Target, a type II toxin-antitoxin system RelE/ParE family toxin from a Chloroflexota bacterium: MPTQVDSSEAFDKESRRLNRRFPSLEAEIDRLTTQLEQDARPGVKLAGIGYEAYKVRLPNRSARRGKSGGFRVIYQEKSGRLVLLLLLYSKTERADIPNDVIIRVIEEFG

Starting binder, a 113-residue nanobody (VHH), numbered sequentially along the chain: QVQLQESGGGLVQAGGSLRLSCAASGNIRNIIFMGWYRQAPGKEREFVAAIVGESLTVYADSVKGRFTISRDNAKNTVYLQMNSLKPEDTAVYYCASSNGDYWGQGTQVTVSS

Modelled complex:
């Protein structure tokens, strides 16, 4: 049975917003979803938060010549057969969402 | 760069209410979260509340049901409505954003018994 991939309301809202500005994002999300359905777990596992969650970078293919940062997805493995796409955002600064905020999002919506 | 400006702190009696504001300016198009932390004397800074993305709100357990975070996108301002205040809510409240390098001077909230 392939892994089921669902998405949070926050992910869906941000996906709609970012896809209007960066149309290539949809293809990158589709590629990520396919990897997850095939039991790949791309990105870096978030250590020390008490949940099986990952942070993965997606390239911004709508940006010219590799300029600026790409996108970040945070996803949670709910079970070996269920993955939730939790957060999506454009990352153009060094700072990121703090782990304590990620924990709260998982607890409320994970 | 994003600049954050906190306001709205003060002295209030227990059971009272106070509204904090955090206005963001500068390069605000990529802000994925804005929120509030607080630090009482001799304590570690702790999470209070945040808005993630457009409308997702999360709260510390100690403030759920009493505090409400909201956002005015036209003004790029986040508000913290604090109701049913208790002396244990006394702290300096700090605004933070996804560009997390910015912590203002904070705004003092003092709840008297």
């Amino acid at each position: 049975m392939p892994t089921q991939v669902d998405s949070s309301e926050a992910f869906d809202k941000e996906s709609r917003r970012l896809n209007r500005r960066f149309p290539s994002l949809e293809a990158e999300i589709d590629r990520l979803t396919t990897q997850l359905e095939q039991d790949a777990r791309p990105g870096v596992k978030l250590a020390g938060i008490g949940y099986e969650a990952y942070k993965v970078r997606l390239p911004n293919r709508s940006a010219r010549r590799g300029k600026s940062g790409g996108f970040r997805v945070i996803y949670q493995e709910k079970s070996g057969r269920l993955v939730l796409l939790l957060l999506l955002y454009s990352k153009t600064e060094r700072a990121d969402i703090p782990n304590d905020v990620i924990i709260r999002v998982i607890e409320e919506f994970g | 760069q994003v600049q954050l400006q906190e306001s709205g702190g003060g002295l209030v009696q227990a059971g009272g209410s106070l509204r904090l504001s955090c206005a963001a300016s500068g390069n605000i198009r990529n802000i994925i979260f804005m929120g509030w932390y607080r630090q009482a004397p001799g304590k570690e800074r702790e999470f209070v509340a945040a808005i993630v993305g457009e409308s997702l709100t999360v709260y510390a357990d100690s403030v759920k049901g009493r505090f409400t975070i909201s956002r005015d996108n036209a003004k790029n301002t986040v508000y913290l409505q604090m109701n049913s205040l208790k002396p244990e809510d006394t702290a300096v409240y700090y605004c933070a954003s996804s560009n997390g390098d910015y912590w203002g001077q904070g705004t003092q909230v003092t709840v008297s018994s």

The site on the target comprised a helical stretch from A10 to R17, the L87–S90 strand, a loop from T92 to P98 and a helical face from D100 to F109. All structures and binding changes were computed, and none was measured in the laboratory.

In the starting model, binder CDR1 lay along the target's strand and loop, while CDR2 reached both helices. From the framework, Y37 hydrogen-bonded to target D100, and D61 and K64 formed salt bridges with target R104 and E108. Each mutant was compared with its parent, the best design at that point, and was discarded unless stated otherwise.

The binder bearing F33H and S55G was predicted to underperform the parent by a wide margin. In CDR1, F33 had rested against target P98 and V101, and in CDR2, S55 had hydrogen-bonded to target K13. The mutant could not be placed reliably. Histidine may have been too polar for that nonpolar patch, and glycine lacks serine's hydroxyl.

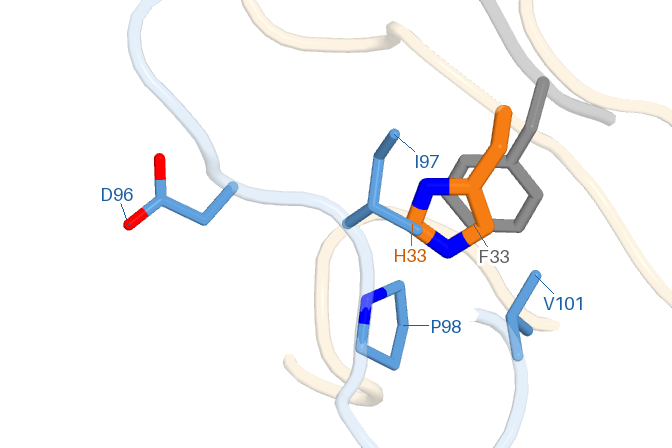
F33H near target D96, I97, P98 and V101, with the old side chain gray, the new one orange and target residues blue. Here and below, any dashes link polar atoms that lie close in one sampled model; the text follows the consensus of the predictions, so the two can differ.

For F33S with V52L, predicted binding moved steeply downward. No dependable complex emerged. Serine removed the ring that had covered target P98 and V101, while leucine enlarged a CDR2 side chain already touching target L87, so lost burial or crowding could have been responsible.

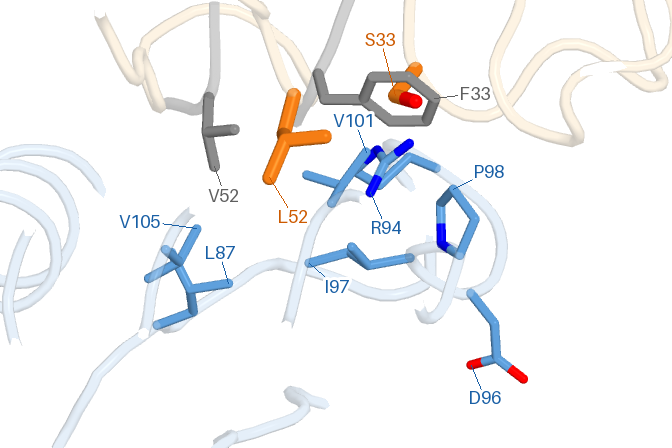
V52L and F33S with target L87, R94, D96–P98, V101 and V105.

The call for F33L with G100Y was a large fall in predicted binding. Leucine kept position 33 hydrophobic but gave up the flat ring, and tyrosine added bulk in CDR3 where glycine had only grazed target A95. The binding mode became uncertain, leaving the two effects unresolved.

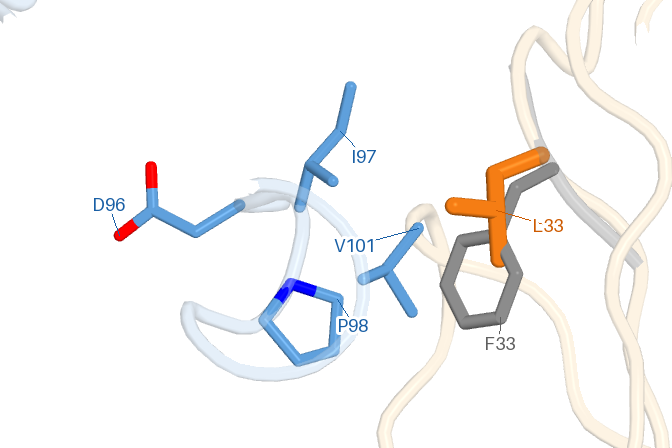
F33L beside target D96, I97, P98 and V101.

The mutant carrying N30D and F33W was predicted to outperform the parent and replaced it. W33 kept the contacts with target P98 and V101, added I97 and hydrogen-bonded to the D96 backbone. D30, in CDR1, lost asparagine's hydrogen bond to target T92, while binder S98 gained one to target E93. The indole, with its broad face and NH donor, was the likelier source of the gain, though it was not tested alone.

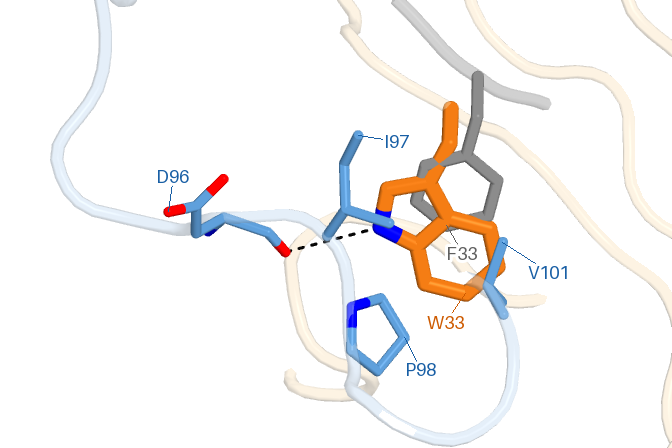
F33W beside target D96, I97, P98 and V101.

With W33Y and Y59H, the predicted direction was downward. Y33 still met target P98 and V101 but lost I97 and the D96 backbone bond, and the bond from binder S98 to target E93 also disappeared. CDR2 position 59 merely exchanged a marginal contact with target R104 for one with E108, suggesting that the missing indole mattered more.

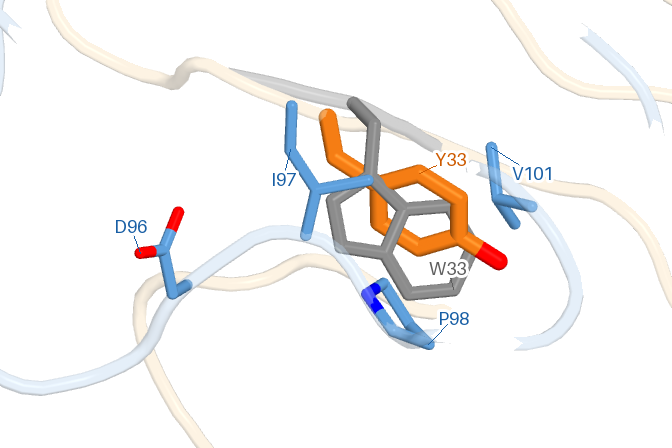
W33Y next to target D96, I97, P98 and V101.

For I31L and L56I, the prediction was essentially flat. CDR1 position 31 gave up only a faint contact with target E93. In CDR2, I56 retained target A10 and F109 and traded V105 for K13, consistent with either aliphatic isomer fitting between the helices.

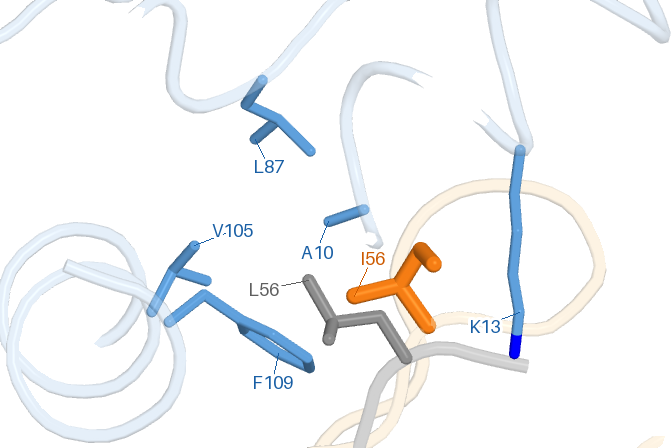
L56I among target A10, K13, L87, V105 and F109.

The binder bearing S55D and G100L was predicted to bind better and became the parent. D55 turned what was by then a slight contact with target K13 into a salt bridge, and L100 reached target P98, where glycine had made no steady contact. Binder D30 gained a hydrogen bond to target T92 and binder I32 met target A95 and D96, although binder S98 lost its bond to E93. Charge pairing and added nonpolar contact may both have contributed.

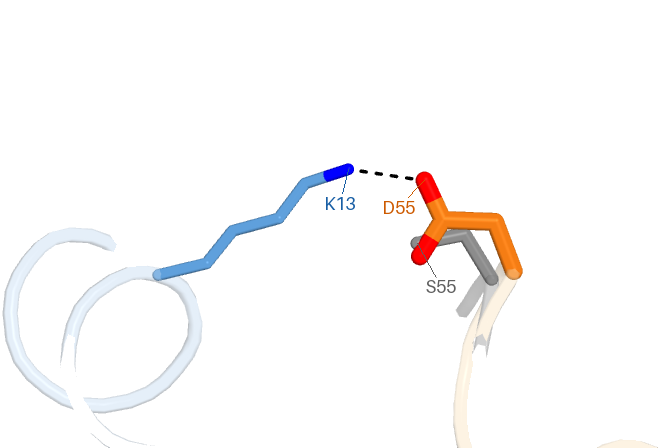
S55D and target K13.

For V58K, L100V and Y102L together, modelled binding turned sharply downward. V58 in CDR2 had sat against target R104, V105, E108 and F109, and Y102 in CDR3 had both lain against and hydrogen-bonded to target R94. No credible arrangement was found. Lysine brought charge to a partly hydrophobic surface, leucine could not supply tyrosine's hydrogen bond, and valine shortened the reach toward target P98.

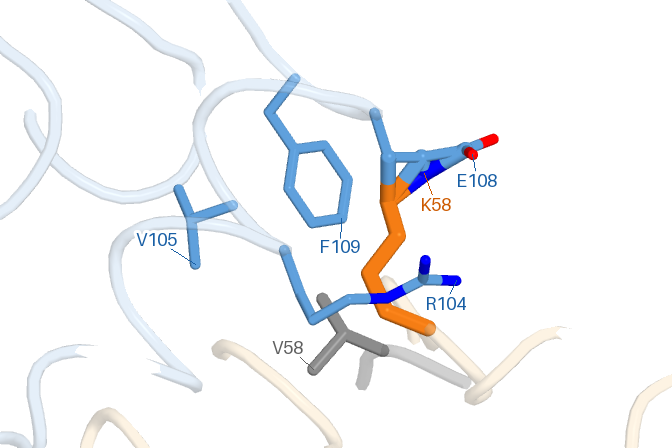
V58K facing target R104, V105, E108 and F109.

The call for V52D with D55Q was that predicted binding was far down. The mutant had no well-defined position on the target. Aspartate put a charge where valine had skimmed the hydrophobic target residues I97 and V101, and neutral glutamine could not keep the salt bridge to K13. Either might have been costly.

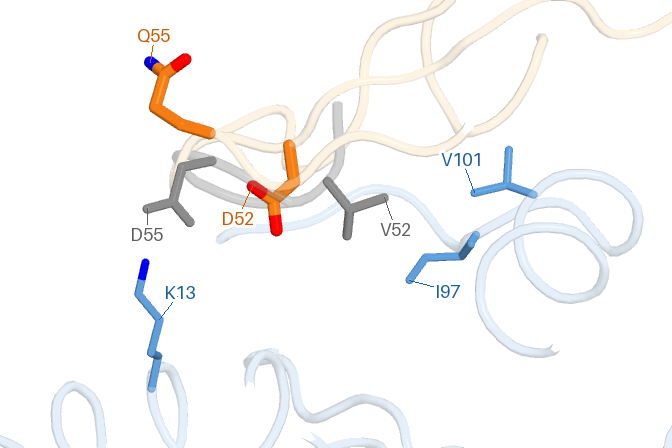
V52D and D55Q with target K13, I97 and V101.

The mutant carrying D30W, T57R and Y59M was expected to underperform the parent. W30 lay against target T92 and R94 but lacked aspartate's hydrogen bond to T92. CDR2 positions 57 and 59 remained peripheral, near target F109 and R104 respectively. Extra bulk apparently did not replace the polar contact.

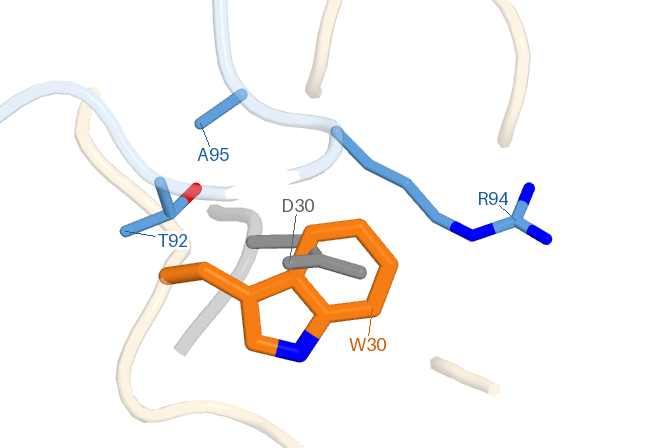
D30W near target T92, R94 and A95.

With W33Y, D101Q and Y102W, predicted binding ran strongly downward. Y33 again lost target I97 and the D96 backbone bond. In CDR3, D101 had formed a salt bridge with target R94, and neither Q101 nor W102 held any lasting contact. Releasing R94 plausibly explained why this drop exceeded that of the earlier W33Y mutant.

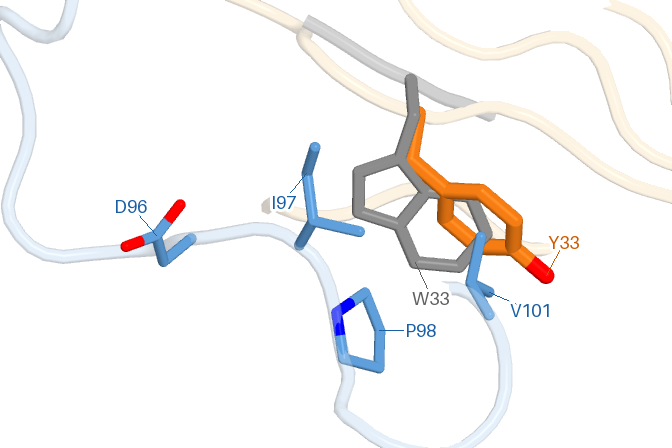
W33Y against target D96, I97, P98 and V101.

For R29L, A50E and D101G, the prediction was a large loss of binding. The model gave no trustworthy complex. R29 in CDR1 had only brushed target T92, so suspicion fell on the other mutations: glutamate placed a larger, charged group where CDR2 alanine had touched target V101, and glycine removed the partner of target R94.

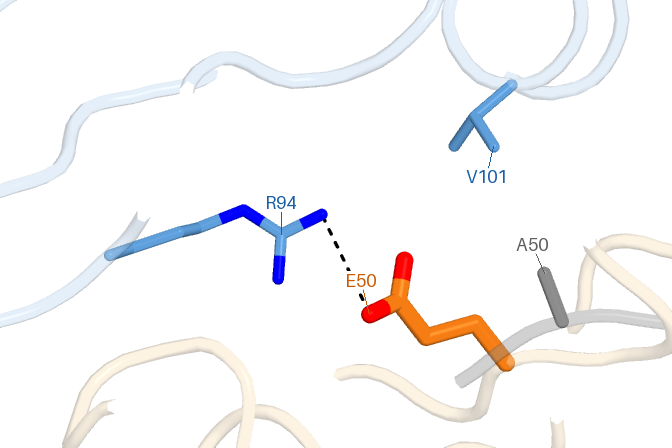
A50E with target R94 and V101.

The binder bearing D30A and V58D was predicted to fall far short of the parent. Its placement was uncertain. Alanine could not hydrogen-bond to target T92, and aspartate introduced a charge beside target V105, F109 and the like-charged E108, which the nearby R104 may not have offset.

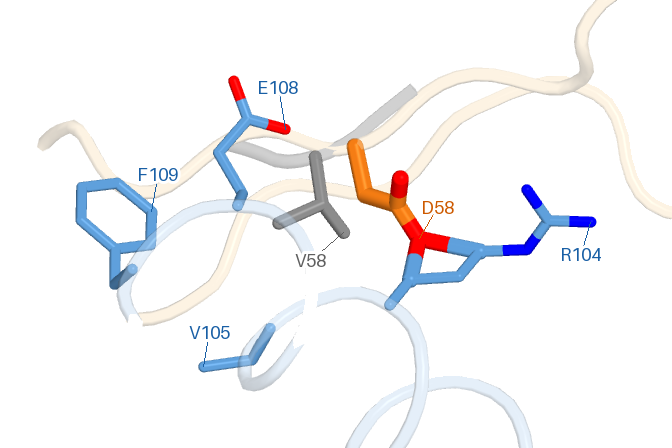
V58D facing target R104, V105, E108 and F109.

For V58T, S98R and Y102A, the computed trend was steeply downward. Again no reliable complex formed. Threonine made position 58 more polar, and alanine removed the ring that had held target R94. Binder S98, in CDR3, had hydrogen-bonded to the R94 backbone, where an arginine could have been both crowded and repelled.

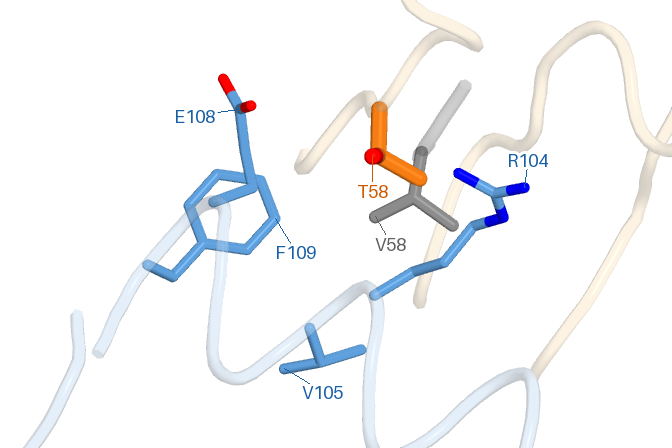
V58T beside target R104, V105, E108 and F109.

The call for D55N, L56Y and N99F was that predicted binding was down. N55 exchanged the salt bridge to target K13 for simple contact and a hydrogen bond to E14. Y56 kept leucine's partners, added target E14, L86 and L87, and bonded to the L86 and L88 backbone. F99 in CDR3 met target R94, binder E54 paired with target R17, and binder I32 reached target K91. However, binder D30 lost its bond to T92, and I32 left A95 and D96. The new contacts may have been outweighed by the lost K13 bridge and a looser hold on the loop.

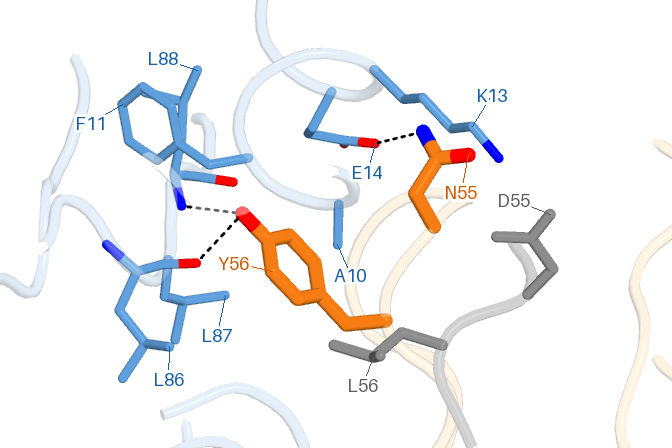
L56Y and D55N with target A10, F11, K13, E14 and L86–L88.

The mutant carrying D30W, D55Q and S98M was predicted to bind far less well than the parent. W30 touched target T92 without bonding to it, Q55 reduced the K13 salt bridge to a hydrogen bond, and M98 lost the bond to the target R94 backbone. Binder I32 and L56 also left target D96 and A10, respectively. Several polar anchors thus weakened together, probably with cumulative effect.

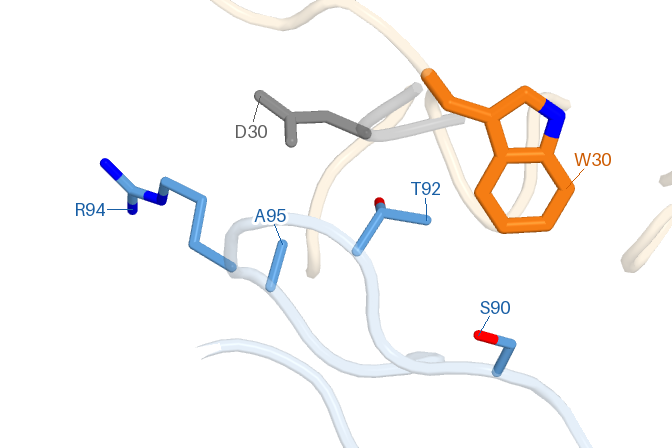
D30W near target S90, T92, R94 and A95.

With N27K, R29D and G53L, predicted binding moved upward, and this mutant became the parent. In CDR1, position 27 stayed clear of the target and position 29 still only brushed target T92. L53 in CDR2 made light contact with target E14 and L87–Y89, where glycine had made none, and binder N99 settled against target D96. Leucine may have filled a gap, but these modest changes did not clearly explain the gain.

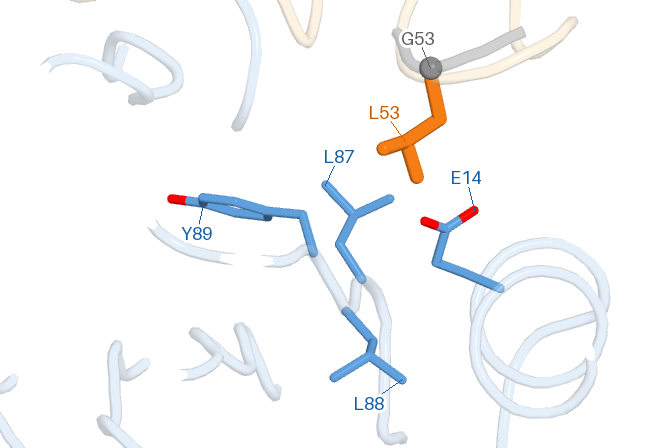
G53L near target E14, L87, L88 and Y89.

For D30Q with W33I, the prediction was a large decrease in binding. The mutant could not be positioned with confidence. Isoleucine offered neither the indole's surface for target I97, P98 and V101 nor a donor for the D96 backbone, and glutamine lengthened and neutralized the side chain beside target T92 and R94.

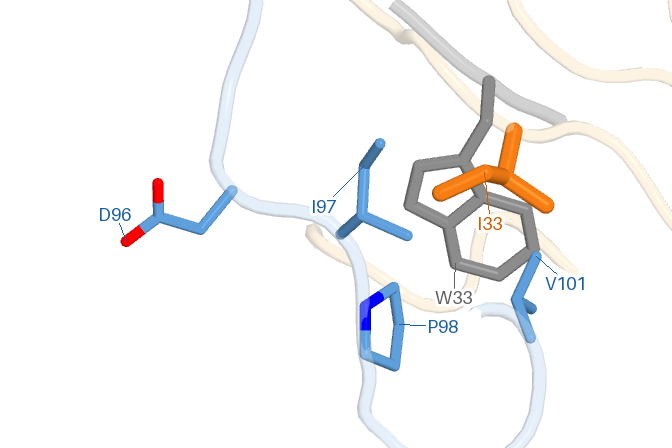
W33I beside target D96, I97, P98 and V101.

The best design overall carried N27K, R29D, N30D, F33W, G53L, S55D and G100L. It had a confidently modelled interface and was predicted to bind far better than the starting nanobody.

Final sequence: QVQLQESGGGLVQAGGSLRLSCAASGKIDDIIWMGWYRQAPGKEREFVAAIVLEDLTVYADSVKGRFTISRDNAKNTVYLQMNSLKPEDTAVYYCASSNLDYWGQGTQVTVSS

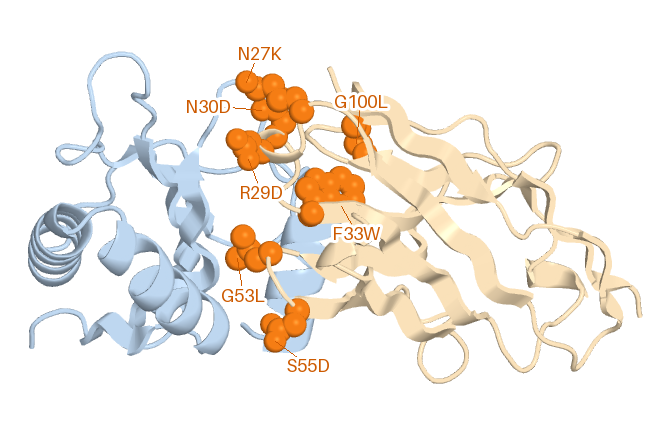
The final complex, with the target pale blue, the binder pale orange and side chains differing from the start shown as orange spheres.

Because mutations were always combined, individual preferences remained inferences. The predictions favored tryptophan at binder position 33, covering target I97, P98 and V101 and bonding to the D96 backbone, with I32 and L100 adding nonpolar contact along the same loop. They favored small polar residues at binder positions 30 and 98, for target T92 and the R94 backbone, and an acid at 101 with tyrosine at 102 to hold R94. On the helices, the preferred pattern was leucine or isoleucine at binder position 56 and valine at 58. Around these, binder D55, E54 and K64 paired with target K13, R17 and E108, while framework Y37 and F47 met target D100 and R104. The predictions disfavored smaller side chains at 33, tryptophan at 30, acids at 50 or 52, polar or charged residues at 58, and loss of the acids at 55 and 101.